# A minibinder for triphosphoribosyl-dephospho-CoA synthase

Target, from the Pseudomonadaceae triphosphoribosyl-dephospho-CoA synthase: LLVAAAPLEPRRTQAGEVAARAGRIALLDDPAAAIGDSHGERVRRRYGVGGTREEARLGFPRAVRHGLPQLWRSREGGAGEQNARLDALLAIMSVLDDTCVLHRAGRVGLAVMQDGARAVLAAGGSASLAGRRRLCELDRRLLALNAPPAGARDLLAACLFLDRLPAVSGGWAGSL

Starting binder, 64 residues: SFPLKWLVILSKEFLDSVPNPSPKLKRRYQNFKNGYEASEKDSSKFDDAVAAMRKFLDQFKKEF

Folding the sequences together gives this model.
Amino acid sequence: LLVAAAPLEPRRTQAGEVAARAGRIALLDDPAAAIGDSHGERVRRRYGVGGTREEARLGFPRAVRHGLPQLWRSREGGAGEQNARLDALLAIMSVLDDTCVLHRAGRVGLAVMQDGARAVLAAGGSASLAGRRRLCELDRRLLALNAPPAGARDLLAACLFLDRLPAVSGGWAGSL
Amino acid sequence: SFPLKWLVILSKEFLDSVPNPSPKLKRRYQNFKNGYEASEKDSSKFDDAVAAMRKFLDQFKKEF
């Protein structure tokens, strides 16, 4: 049951707009980081992906459109907070071109992460027995590849932030 | 972590957008900013930075 879905769309849109504005400011504050020779930049060029900097420029669509709705769906379904956060992480993993995973394990590792995360959610999420079994399988596979999904973890932090802001929870931007 | 940097900046924008933020709220923001900077030097401090972020947000929610 998606109880939060009805009030979600306007708040999610407002959060995306605020996030995009803040992302442009962050890039202006450190323009060298947007152009540098970091591992993330080399991975982005090698694999043709935008990474977390492109996420910031676009308003963090994977956090806003995937992680945050899943966080709310899982809470409403009674999963408990820890499992709801795990499910949100999995929702992000299912759609993210995680540059840490790409760096460590290439496209094979990325597919393991994305397909595995989808399988957990399709099986009922981290609070269900079937979902938990698939989560354990996914965890073992990612550990064997030495490919922790650090990008997805970082975007979960964005979900937790957006979930707590009045713009998402009570309309900080909407009260203007 | 660029997402954490972005969250520090968004926190500052949010802090600047409200009237009369308390000294405690300002201190919680500074703690988050400091935690983020520490996590850039030592990745094992990422969870501490996120905890500081959550404390800032909890304090913000109490006041606004």

The site was mostly helical. On the target, Ala22, Ile25, Ala26, Phe60 and Phe161 formed a nonpolar surface, accompanied by acidic Asp29 and Asp154 and basic Arg153 and Arg164. The binder met it with helices 1 and 3.

All structures and effects on binding were computed, not measured. Each candidate was made from, and compared with, the best design up to that point, called the template.

## Around the target's Asp154 and Phe161

Aspartate in place of Phe46, in helix 3, yielded a binder predicted to grip the target less firmly than the starting design. The ring had rested against the target's Arg153 and Asp154, and the mutant could not be placed reliably. A carboxylate there probably gave up that packing while repelling Asp154.

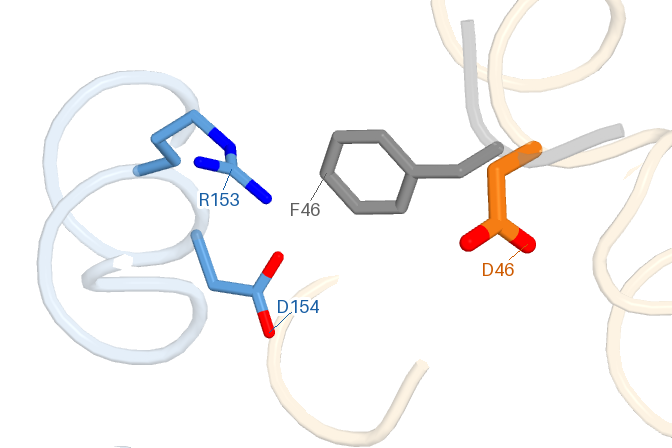
Aspartate (orange) in place of Phe46 (gray), with the target's Arg153 and Asp154 in blue. Each close-up shows one of several predicted models, with close polar atoms joined by dashes; only those that persist from model to model count as bonds in the text.

What valine in place of Pro3 did was boost predicted binding greatly, and this candidate became the template. Proline, early in helix 1, had touched the target's Thr52 and Asp154, whereas valine touched only Asp154. These contacts did not explain the gain.

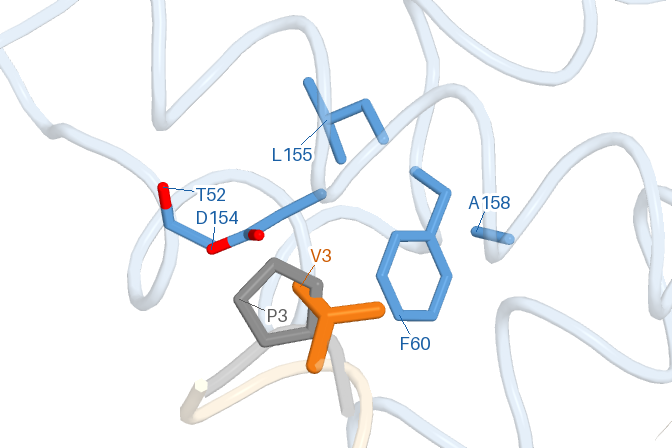
Valine in place of Pro3, near the target's Thr52, Phe60 and Asp154.

Put simply, histidine in place of Phe46 with glutamate in place of Val50 made the modelled binder stick less tightly. Histidine traded the phenyl ring's packing for a hydrogen bond to the target's Asp154. Val50, also in helix 3, had only grazed the target's Ala157 and Leu160, while glutamate brought negative charge close to Asp154. Either change could have been responsible.

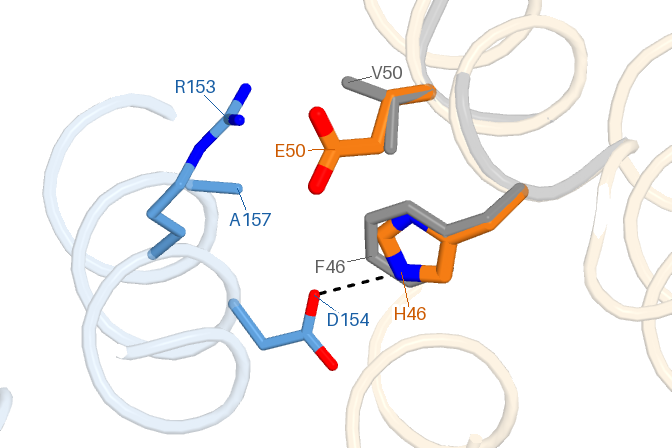
Histidine and glutamate in place of Phe46 and Val50, by the target's Arg153, Asp154 and Ala157, with the old binder overlaid on the new pose.

Phenylalanine in place of Ser11, in helix 1, gave a weaker computed grip than the template's. The ring lay against the target's Phe161, which serine had hardly reached, and hydrogen bonds appeared elsewhere. However, the binder's Phe14 lost Phe161, and its Glu13 lost a salt bridge to the target's Arg21. The new ring may have displaced more useful contacts.

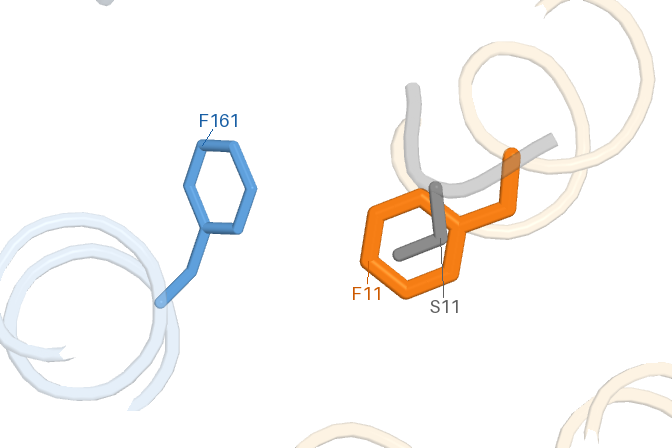
Phenylalanine in place of Ser11, beside the target's Phe161.

The effect of asparagine in place of Ser1 was to reduce predicted binding. Both residues hydrogen-bonded to the target's Asp154 from the binder's opening loop, and the binder's Phe14 gained contact with the target's Leu176. The contacts offered no clear reason for the loss.

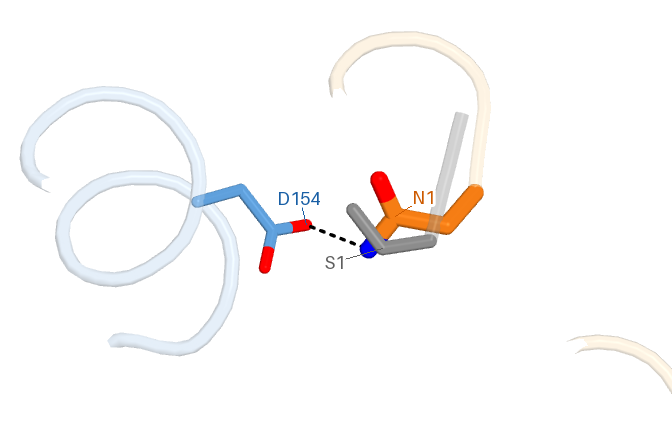
Asparagine in place of Ser1, beside the target's Asp154.

Phenylalanine in place of Leu4 with tyrosine in place of Leu7 made the binder stick far less tightly in the prediction. In helix 1, Leu4 had brushed the target's Ala157 and Leu7 had leaned on its Phe161. No dependable bound arrangement emerged. The rings may have crowded the interface, but neither was tested alone.

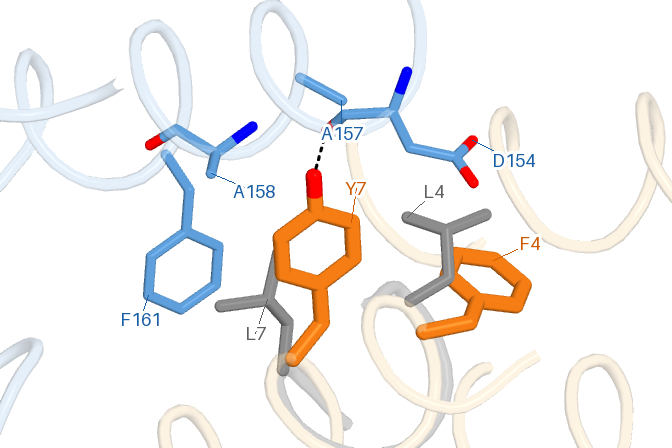
Phenylalanine and tyrosine in place of Leu4 and Leu7, near the target's Ala157, Ala158 and Phe161.

Tryptophan in place of Met53, in helix 3, yielded a binder expected to hold far less firmly. Methionine had fitted against the target's Leu160 and Phe161, while the mutant's placement was uncertain. A rigid indole was plausibly too large for a space that suited a flexible chain.

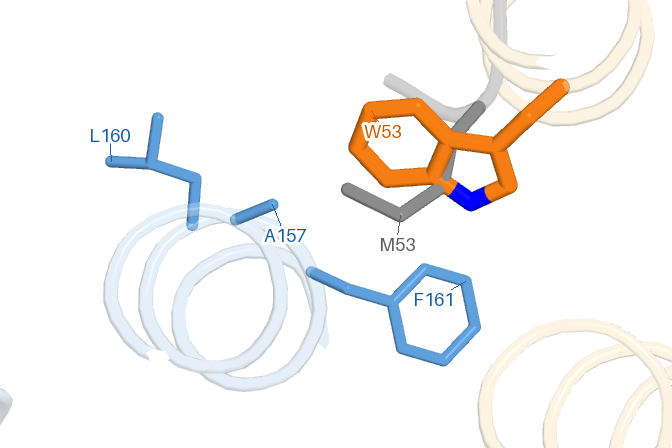
Tryptophan in place of Met53, near the target's Ala157, Leu160 and Phe161.

What lysine in place of Val3 did was cut predicted binding sharply. Valine had sat against the target's Asp154, yet lysine gave no trustworthy model of the complex despite its opposite charge. The position may have been too enclosed for a long, charged side chain.

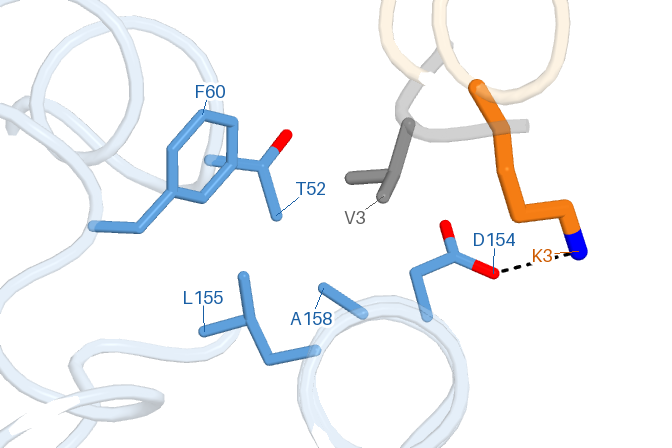
Lysine in place of Val3, near the target's Thr52, Phe60 and Asp154.

In short, glutamate in place of Phe46 made the modelled binder stick less tightly. Packing against the target's Arg153 and Asp154 gave way to a negative charge near Asp154. The binder shifted, gaining contacts with the target's Ala22 and Ala26 but losing Ser1's hydrogen bond and Phe14's contact with the target's Trp172. As with aspartate, lost packing and repulsion were likely causes.

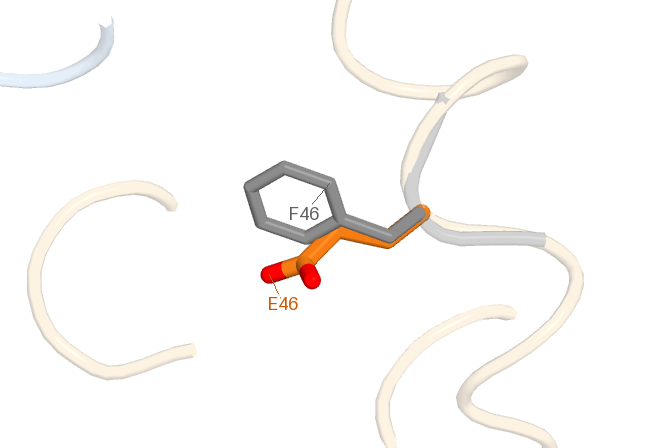
Glutamate in place of Phe46, with the old binder overlaid on the new pose.

## Helix 3 beside the target's Arg164

Leucine in place of Arg54 yielded a binder predicted to grip far more firmly, and it joined Val3 in the template. Arginine had touched the target's Arg164 while holding a positive charge near both that residue and Arg85. Leucine kept the Arg164 contact and added the target's Leu160, so it probably both relieved repulsion and improved nonpolar packing.

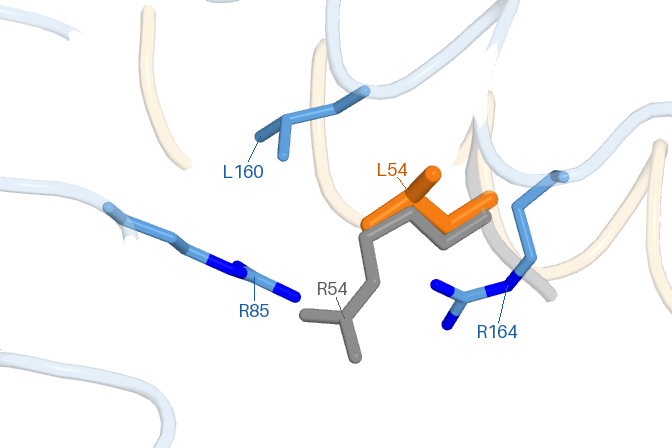
Leucine in place of Arg54, among the target's Arg85, Leu160 and Arg164.

## Helix 1 along the target's Ala22 to Asp29

What valine in place of Trp6 did was boost computed binding, and the mutation was kept. Tryptophan had touched the target's Ala22, Ala26 and Phe60 and hydrogen-bonded to the Ala22 backbone. Valine lost that bond and met Ala22, Ile25 and Phe60. The binder's Leu10 also reached the target's Arg21 and Ile25, and its Phe2 reached Asp29, suggesting that a smaller side chain let the helix settle better.

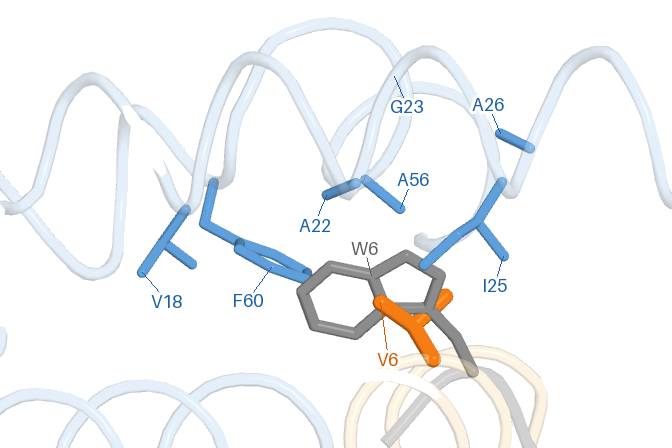
Valine in place of Trp6, near the target's Ala22, Ile25, Ala26 and Phe60.

Put simply, proline in place of Val3 with lysine in place of Ile9 made the modelled binder stick more tightly, and both entered the template. Proline, the original residue, touched the target's Thr52, Phe60 and Asp154, just as valine did by then. Lysine retained isoleucine's contact with the target's Ile25 and added a salt bridge to Asp29. That bridge was chemically favorable, but the two mutations' contributions could not be separated.

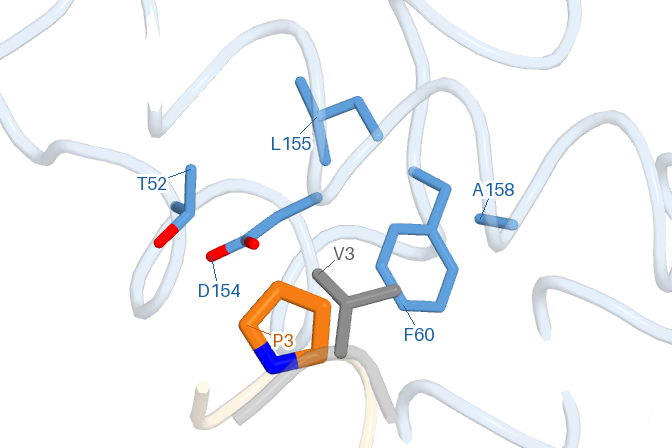
Proline in place of Val3, near the target's Thr52, Phe60 and Asp154.

## The rim of the interface

Tryptophan in place of both Phe2 and the binder's Phe60 produced a looser predicted grip. In helix 1, Trp2 kept the target's Arg53 but exchanged Ala26 and Ala56 for Asp29 and Asp30, presumably poorer partners for a ring. In helix 3, Trp60 lost the target's Pro166 and only skimmed Thr13 and Leu165. Other contacts rearranged too, and neither mutation could be singled out.

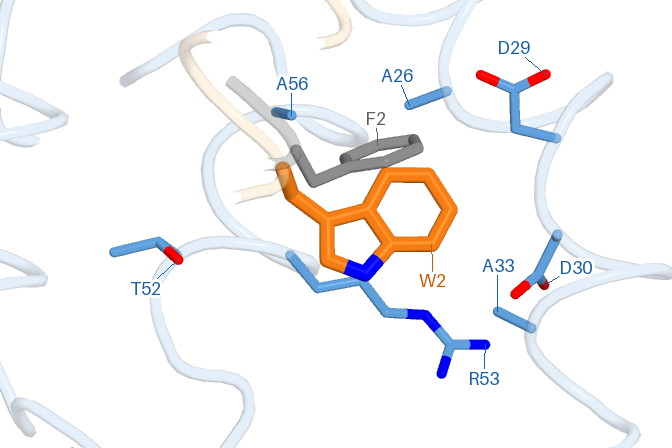
Tryptophan in place of Phe2, near the target's Ala26, Asp29, Asp30 and Arg53.

Tryptophan in place of Lys61, in helix 3, basically left computed binding as it was, and the template stood. Both residues touched the target's Leu165 and Pro166. Tryptophan replaced packing against Arg164 with a hydrogen bond to its backbone, and reached the target's Trp172, as did helix 1. Contacts lost by the binder's Phe14 and Phe60 may have offset these gains.

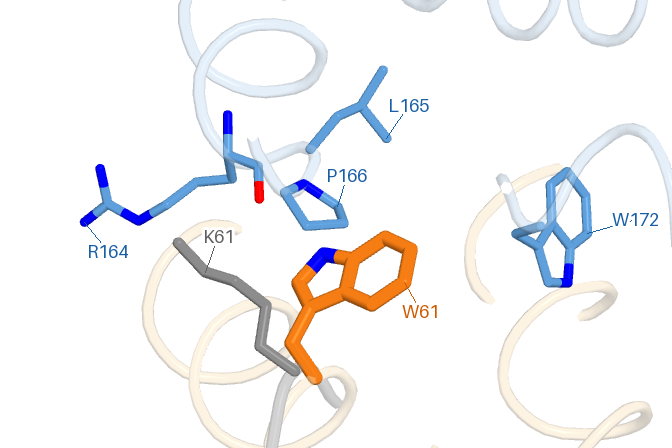
Tryptophan in place of Lys61, by the target's Arg164, Leu165, Pro166 and Trp172.

With arginine in place of Ser11, the binder was predicted to stick about as before, and serine stayed. Serine had scarcely met the target's Phe161, and arginine found no lasting partner. Elsewhere, helix 1 gained a hydrogen bond to the target's Trp172 and lost some packing, apparently an even trade.

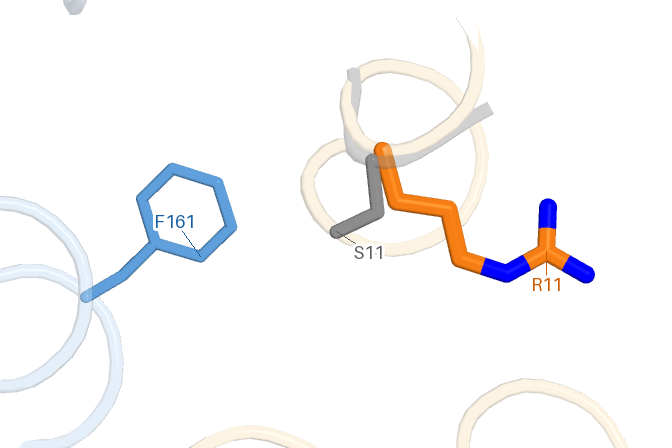
Arginine in place of Ser11, near the target's Phe161.

Isoleucine in place of the binder's Phe60 with methionine in place of Phe64, in the terminal loop, yielded a binder expected to grip about as firmly. Neither was kept. Both rings had rested on the target's Pro166, and both replacements met its Trp172 instead, seemingly a comparable nonpolar partner.

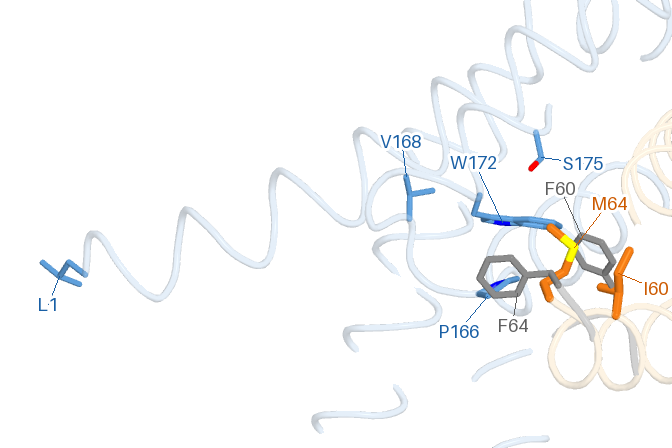
Isoleucine and methionine in place of the binder's Phe60 and Phe64, near the target's Pro166 and Trp172.

## The whole interface

The best design overall: SFPLKVLVKLSKEFLDSVPNPSPKLKRRYQNFKNGYEASEKDSSKFDDAVAAMLKFLDQFKKEF

It differed from the start by Val6, Lys9 and Leu54, and its predicted binding was far stronger, with a confidently modelled interface.

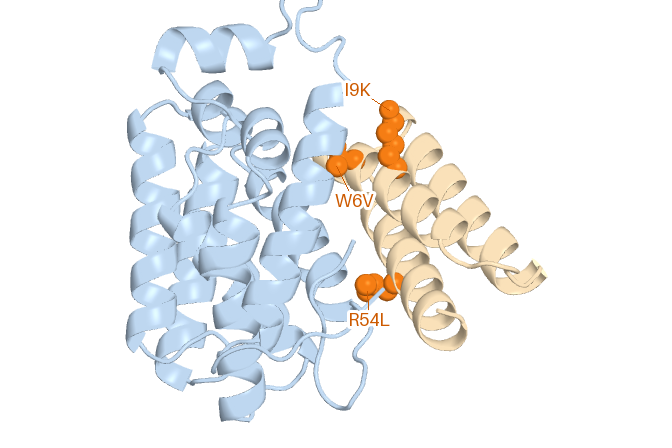
The final complex, with the target pale blue, the binder pale orange and the side chains changed from the start as orange spheres.

The predictions favored a largely nonpolar face on two binder helices. Leu7, Leu10, Phe14, Met53 and Leu57 surrounded the target's Phe161, while Phe2 covered its Ala26 and Ala56 and Phe46 lay against its Arg153 and Asp154. Position 6 did better with a compact hydrophobic residue, and position 54 with an uncharged, aliphatic one. Position 3 accommodated valine or, in the final setting, proline. Charges were paired, with the binder's Lys5 and Lys9 meeting the target's Asp29, its Glu13 meeting Arg21 and its Asp58 meeting Arg164.

The predictions disfavored acids near the target's Asp154, arginine at binder position 54, lysine at 3 and asparagine at 1. Added aromatic bulk never improved predicted binding, even when it made new contacts, and candidates that placed it beside the target's Phe161 consistently fared worse.